Mutations in a minibinder against a DUF4403 family protein

The target is a DUF4403 family protein from Cytophagales: MENSIRIHVPVSVSYTALEGVLKSQLIGKYIPKPEKEVDSSPYAQILDVGIGGSSSGPNRIVLRLKIKILRTVMKRDQVDLYVLATLKYDNSSQLLYVQQFQLTSRTSSGLYNTALEVLVNNVAYNQILSKARVPVKDIINQELIKVNAMLEQGLDLKGIKLMGAVDEVTILDIAPRPDKVTFSVELKGNAEANILDLSKLLGSR

We start from this 76-residue minibinder: GMSFISKIFLILQEKFFGGDNLLVKFFKFFSDPDFSTDDEEEQLKEFLKKARKFLKENGFSEETFELIKKLIEERN

A model of the two together, with the target as the first chain:
Amino acid sequence: MENSIRIHVPVSVSYTALEGVLKSQLIGKYIPKPEKEVDSSPYAQILDVGIGGSSSGPNRIVLRLKIKILRTVMKRDQVDLYVLATLKYDNSSQLLYVQQFQLTSRTSSGLYNTALEVLVNNVAYNQILSKARVPVKDIINQELIKVNAMLEQGLDLKGIKLMGAVDEVTILDIAPRPDKVTFSVELKGNAEANILDLSKLLGSR
Amino acid sequence: GMSFISKIFLILQEKFFGGDNLLVKFFKFFSDPDFSTDDEEEQLKEFLKKARKFLKENGFSEETFELIKKLIEERN
Repeated sequence: MENSIRIHVPVSVSYTALEGVLKSQLIGKYIPKPEKEVDSSPYAQILDVGIGGSSSGPNRIVLRLKIKILRTVMKRDQVDLYVLATLKYDNSSQLLYVQQFQLTSRTSSGLYNTALEVLVNNVAYNQILSKARVPVKDIINQELIKVNAMLEQGLDLKGIKLMGAVDEVTILDIAPRPDKVTFSVELKGNAEANILDLSKLLGSR
Repeated sequence: GMSFISKIFLILQEKFFGGDNLLVKFFKFFSDPDFSTDDEEEQLKEFLKKARKFLKENGFSEETFELIKKLIEERN
């Protein structure tokens, strides 16, 4: 790996920033997600979503979902769901997974809250847990292709033209904290910067 | 353009609340009109009847249903 650049980059992302993206992508969407070839009607609509940290233990996050139950005559057609999840990152497999979770619900109906919590935490738990995995490597590889296409053409950044290639991106760790999520990122590649317009560089805000 | 960091958490959120899982199937169960009575005893009876059917259709034993019934009754 002659002439290689290797950079270790600690990255922090606030839950506010993550929540903003979740809201923009999910509010108004239906459950289950409509499929063109599947003739099924949705059961619920997403009214709001949230994500936050927890001080109750290491690597814990809280996911919140507010839904409206469709096609019901019940007065209690809105449900707030909360998932407290402990996350683990397996560096060897580049996999983020849920080690454990618990679900709670908040409605005006004690019976509904009890029933949903009992069902999920005792019946659906293992099914959900086994599928609560994110293949981080695959996501990174998709973004790497896009980044390298841009670097081959060159990026114009306020009078600087940046060219090069990213050969590899490795996430060494993903660690949820109470106030933010931290990533330990390692990049390998090469780069060259050409300053094409000093006035844009010096005058840019 | 959505960052890969955001995609990671979107996928995680979908694993809990989206896709094809028992939680999503439970939303269908709760949207059933038969669950509309105001009488809490009748609501519990109808819920347990439907939960038994739901559990059977998804391959769970009668022992699982009896556990669920016991847990719900203990909290109420």

Every structure and binding outcome here is predicted by a computer model, and none is measured.

1. We begin with Phe26→Ile in the binder's second helix, where phenylalanine rests against target Leu116 and Leu119. The mutation seems favorable to predicted binding, and we keep it. Isoleucine holds on to target Leu119 and trades Leu116 for Val120, so a branched side chain may fit this hydrophobic patch better than a ring.

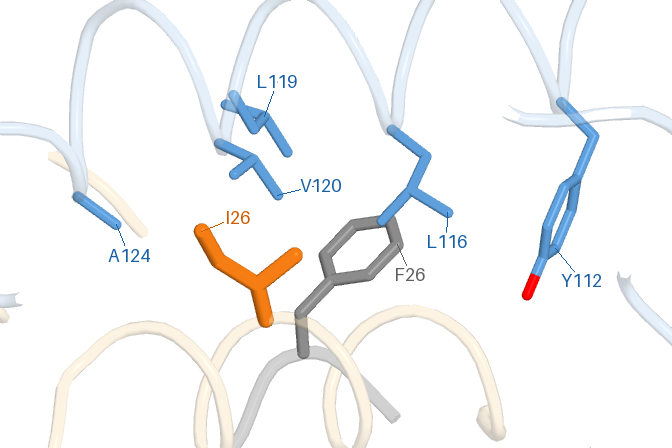
Phe26→Ile, with the old side chain in gray, the new one in orange, and target residues including Leu116, Leu119 and Val120 in blue. Throughout, dashed lines are the polar contacts of just the one model drawn; the text follows the consensus of the predictions, so the two can differ.

2. Phe60→Gln changes a binder loop residue that lies against target Val123. The modelled interface is plausibly less stable, so phenylalanine stays. Glutamine still reaches that valine, but a polar amide is probably a poorer partner for it.

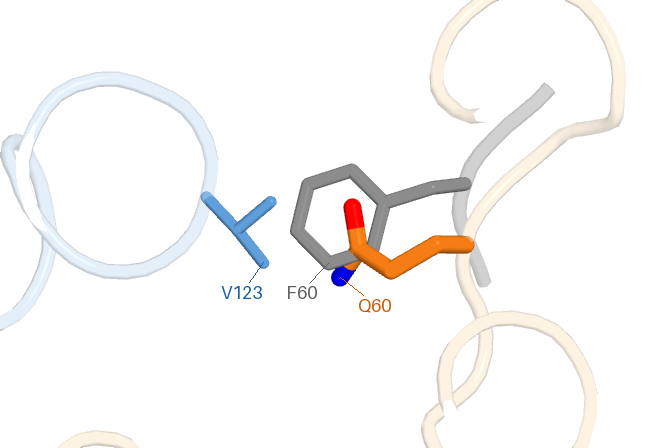
Phe60→Gln beside target Val123.

3. This candidate pairs Gln13→Gly in the first helix with Leu71→Tyr in the fourth; the old residues touch target Leu26 and Val118, respectively. The predicted effect on binding, against the best design so far, is a reduction. Tyrosine keeps its contact, while glycine has no steady partner and may loosen the helix. Either mutation could be responsible.

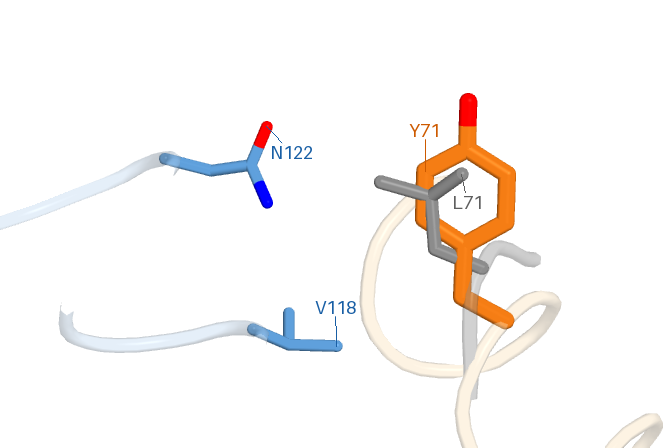
Leu71→Tyr near target Val118 and Asn122.

4. Met2→Ala shortens a first-helix residue that currently has no steady target contact. It appears unfavorable to predicted binding. Alanine only grazes target Val13, and the salt bridge from binder Glu14 to target Lys33 disappears. The local contacts do not explain the result.

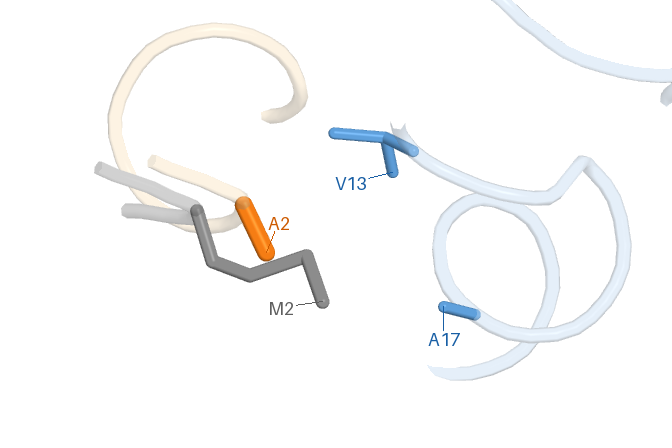
Met2→Ala with target Val13 and Ala17.

5. Ile68→Leu reshapes a fourth-helix side chain that meets target Val118 and Val123. The computed interface is plausibly less stable. Leucine keeps both partners and adds target Leu119, but backbone hydrogen bonds to target Gln127 and Lys131 are lost elsewhere. Its different branching may shift how the binder sits.

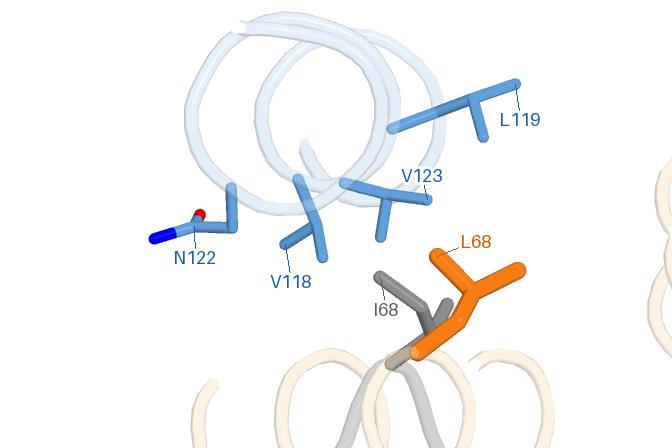
Ile68→Leu among target Val118, Leu119 and Val123.

6. Next come Phe4→Trp and Phe16→Asn in the first helix. Phe4 touches target Ile171 and Phe183, and Phe16 touches target Val83, Phe101 and Ile128. The predicted effect is neutral, and neither is kept. Tryptophan meets target Ile140, Glu143 and Phe183, while asparagine makes only glancing contacts. A gain may offset a loss, or both may matter little.

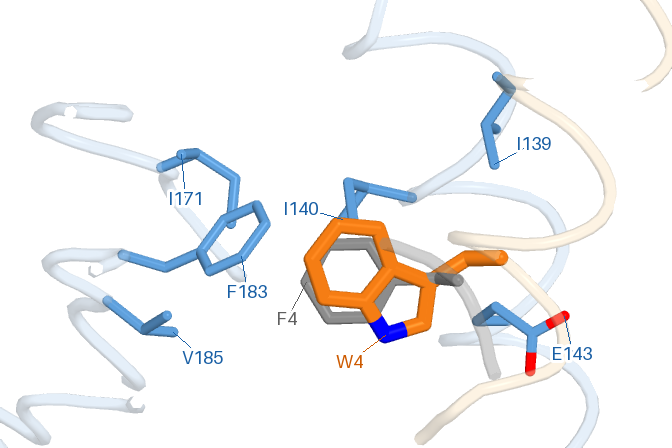
Phe4→Trp with target Ile140, Glu143, Ile171 and Phe183.

7. Leu55→Lys in the third helix and Phe60→Val in the following loop alter two residues that share target Val123. Together they seem strongly unfavorable to predicted binding. The new valine keeps the contact, but lysine loses it. Adding charge while removing bulk probably weakens this hydrophobic cluster.

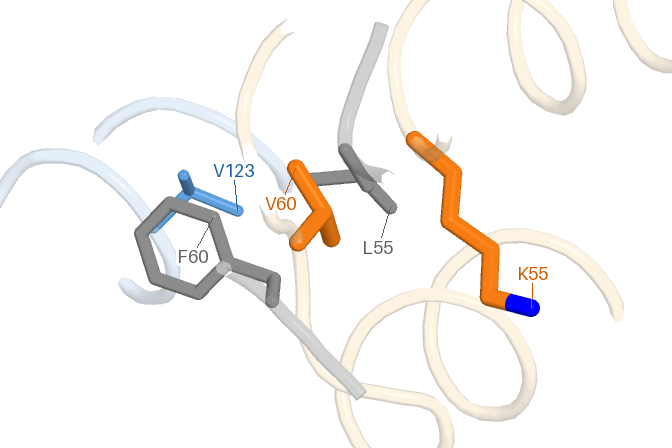
Leu55→Lys and Phe60→Val around target Val123.

8. Now take Leu12→Tyr with Ile26→Val. Leu12, in the first helix, nestles among target Leu87, Val98, Ala132 and Val134, while Ile26 touches target Leu119 and Val120. The modelled interface is plausibly less stable. Tyrosine hydrogen-bonds to the backbone of target Leu96 but loses Leu87 and Val98, and valine no longer reaches target Val120. The lost packing may outweigh the new bond.

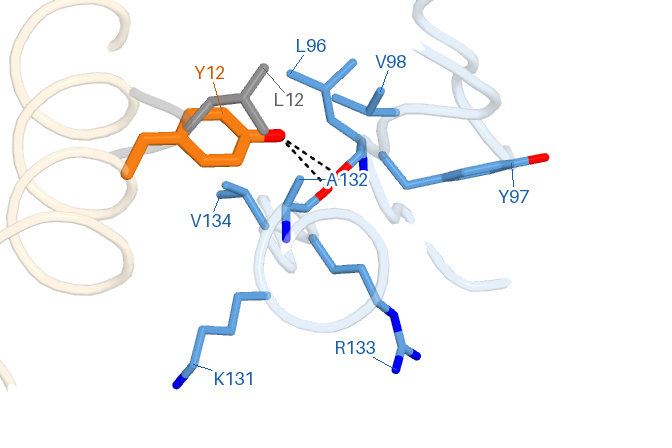
Leu12→Tyr with target Leu96, Val98, Ala132 and Val134.

9. Phe60→Asp comes with Thr64→Ile in the fourth helix; the phenylalanine leans on target Val123, which the threonine just brushes. The predicted effect on binding is a large reduction. Aspartate remains against that valine, and isoleucine makes only faint contacts. A charge on a nonpolar surface is a likely cost, though this candidate does not isolate it.

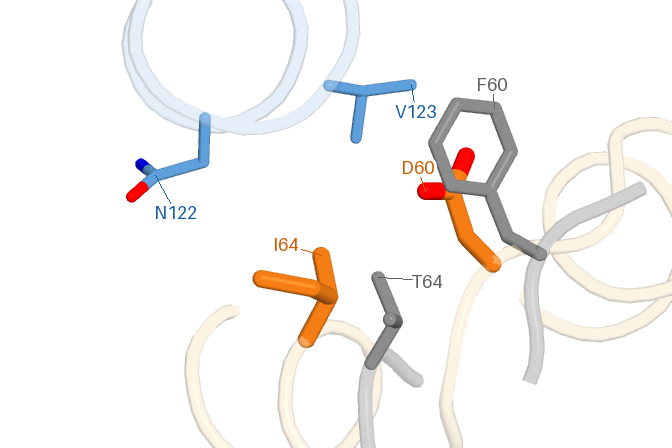
Phe60→Asp and Thr64→Ile near target Asn122 and Val123.

10. Val24→Asn replaces a second-helix residue touching target Pro32 and Tyr43. It seems inconsequential for predicted binding, so valine stays. Asparagine retains only the tyrosine contact, which suggests that this position tolerates a small polar group.

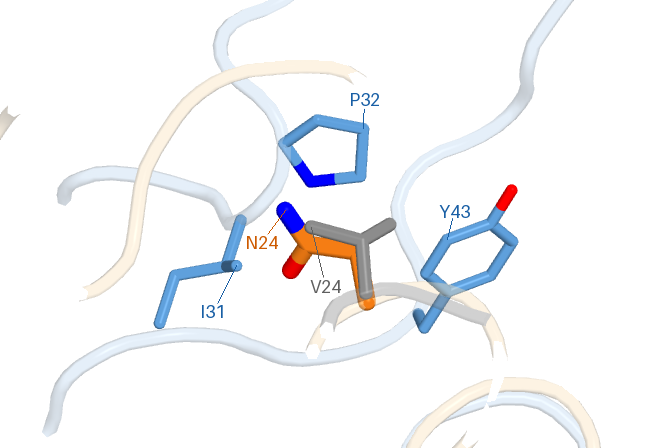
Val24→Asn beside target Ile31, Pro32 and Tyr43.

11. Here we combine Leu10→Glu and Phe30→Val. Leu10, in the first helix, contacts target Leu22, Gln25 and Leu26; Phe30, in the second, contacts target Tyr112, Ala115, Leu116 and Leu119. The computed interface is plausibly more stable, and both carry forward. Glutamate merely skims target Gln25, and valine keeps every partner but Leu119. Binder Ser3 and Ser6 gain hydrogen bonds to target Glu143 and Gln25, so the benefit may come from the first helix resettling, with neither mutation separately creditable.

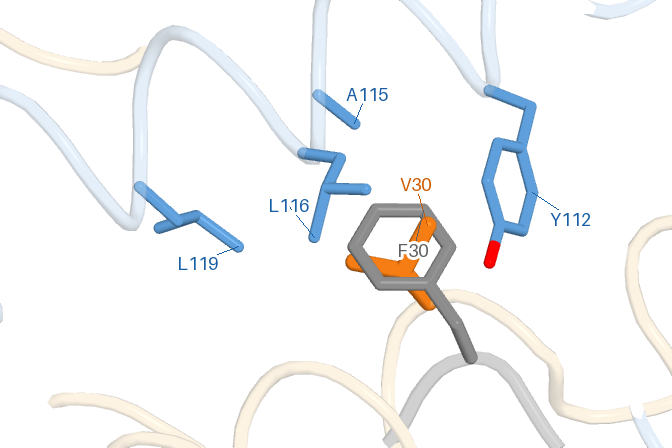
Phe30→Val with target Tyr112, Ala115, Leu116 and Leu119.

12. Consider Phe16→Trp with Leu71→Val. Phe16 now lies against target Ile128, Lys131 and Ala132, and Leu71 against target Val118. Judged against the best design so far, the expected effect is reduced binding. Tryptophan loses the lysine contact, while valine keeps its partner. The larger ring may fit poorly, or valine may suit the helix less well.

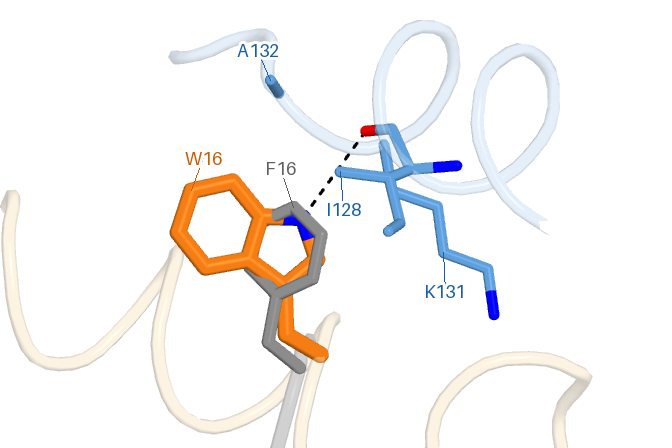
Phe16→Trp near target Ile128, Lys131 and Ala132.

13. Ser31→Asp changes a second-helix residue hydrogen-bonded to target Tyr112, and Leu44→Asn a third-helix residue that grazes target Leu111. The pair appears inconsequential for predicted binding and is set aside. Aspartate touches target Tyr43 and forms a salt bridge with target Arg76, while asparagine remains peripheral. One polar interaction may simply replace another.

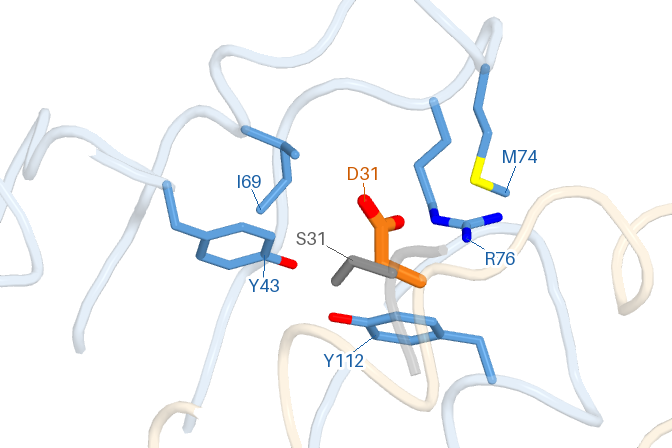
Ser31→Asp with target Tyr43, Arg76 and Tyr112.

14. Asn21→Trp and Phe27→Trp enlarge a loop residue that brushes target Gln127 and Lys131, and a second-helix residue resting on target Leu116. The modelled interface is plausibly as stable as before, so neither is kept. Trp21 lies along target Gln127, Ile128 and Lys131; Trp27 reaches target Ile31, Ala44, Ile67 and Ile69 and hydrogen-bonds to Tyr112. Binder Leu22 loses its backbone hydrogen bond to target Gln127, perhaps offsetting the added packing.

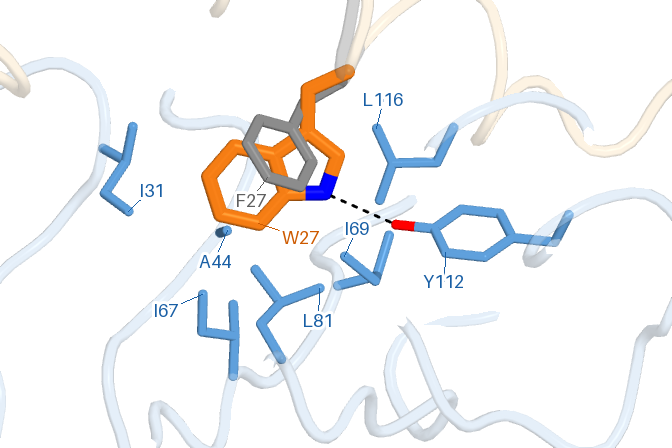
Phe27→Trp among target Ile31, Ala44, Ile67, Ile69 and Tyr112.

15. Glu10→Ser and Gln13→Asn shorten two first-helix residues. Glu10 skims target Gln25, while Gln13 hydrogen-bonds to it and touches target Leu26. The predicted effect is neutral, and the design stays unchanged. Serine gains a backbone hydrogen bond to target Gln25, and asparagine keeps both contacts, so shorter polar residues apparently suffice.

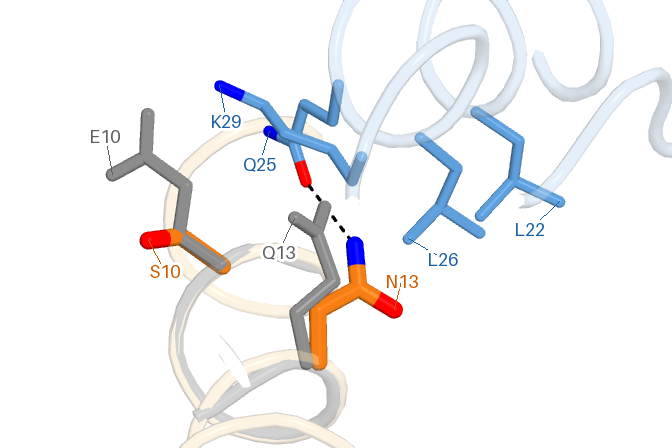
Glu10→Ser and Gln13→Asn beside target Gln25 and Leu26.

16. In Lys28→Arg with Ser36→Ala, the second-helix lysine lies against target Tyr43 and hydrogen-bonds to it, and the loop serine touches target Met74. The pair seems to make no real difference to predicted binding and is not retained. Both new residues reproduce the old contacts, probably because the changes are conservative.

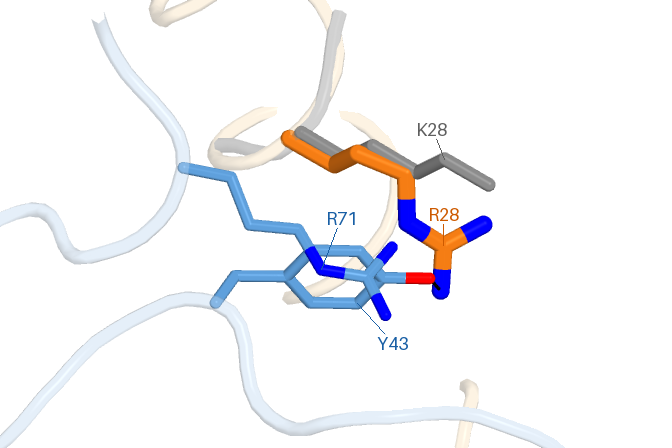
Lys28→Arg near target Tyr43 and Arg71.

17. Pro33→His and Ser36→Asp both fall in the loop after the second helix. Proline lightly touches target Arg71 and Val73, and serine meets target Met74. The computed interface is plausibly more stable, and we keep both. Histidine grazes target Met74, and aspartate hydrogen-bonds to the backbone of target Lys75. An acid may suit this basic stretch, and removing proline may let the loop adjust, but we cannot separate the two.

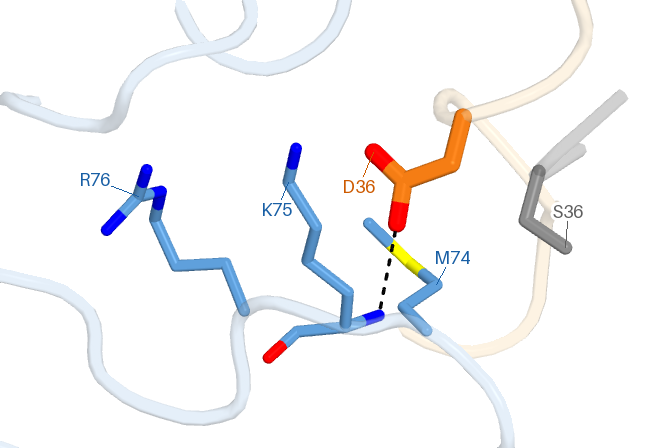
Ser36→Asp with target Met74, Lys75 and Arg76, the old binder overlaid on the new pose.

The best design overall is candidate 17, which carries Leu10→Glu, Phe26→Ile, Phe30→Val, Pro33→His and Ser36→Asp. Its predicted binding is far better than that of the start, and its interface is modelled with confidence.

Its sequence is: GMSFISKIFEILQEKFFGGDNLLVKIFKFVSDHDFDTDDEEEQLKEFLKKARKFLKENGFSEETFELIKKLIEERN

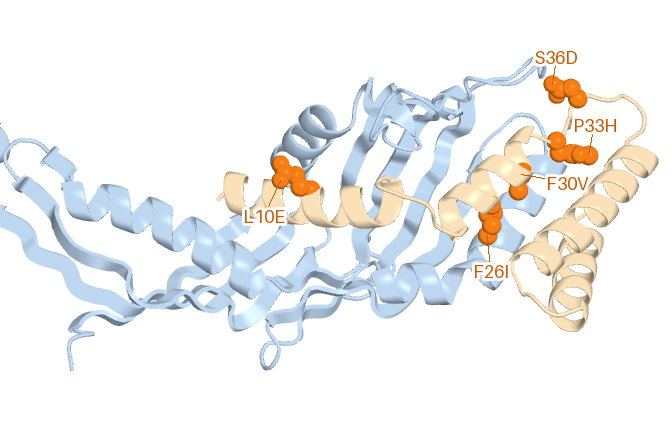
The final complex, with the target in pale blue, the binder in pale orange and the mutated side chains as orange spheres.

So what does this target want? The predictions favor a broad hydrophobic face. In the first helix, binder Phe4, Phe9, Leu12 and Phe17 cover nonpolar target residues. In the second, Ile26, Phe27 and Val30 meet the target helix around Leu116 and Leu119, with isoleucine preferred to phenylalanine at position 26. Binder Leu55, Phe60 and Ile68 gather around target Val123, and binder Leu71 rests on target Val118.

Around that face, the predictions favor polar partners: binder Ser3 for target Glu143, Ser6 and Gln13 for target Gln25, and Asp36, introduced alongside His33, for the backbone of target Lys75. They argue against polar or charged replacements around target Val123, leucine at binder position 68 and alanine at position 2. Less certainly, because those mutations come in pairs, they disfavor replacing binder Leu12 or Leu71. Extra bulk and extra contacts alone do not reliably improve predicted binding.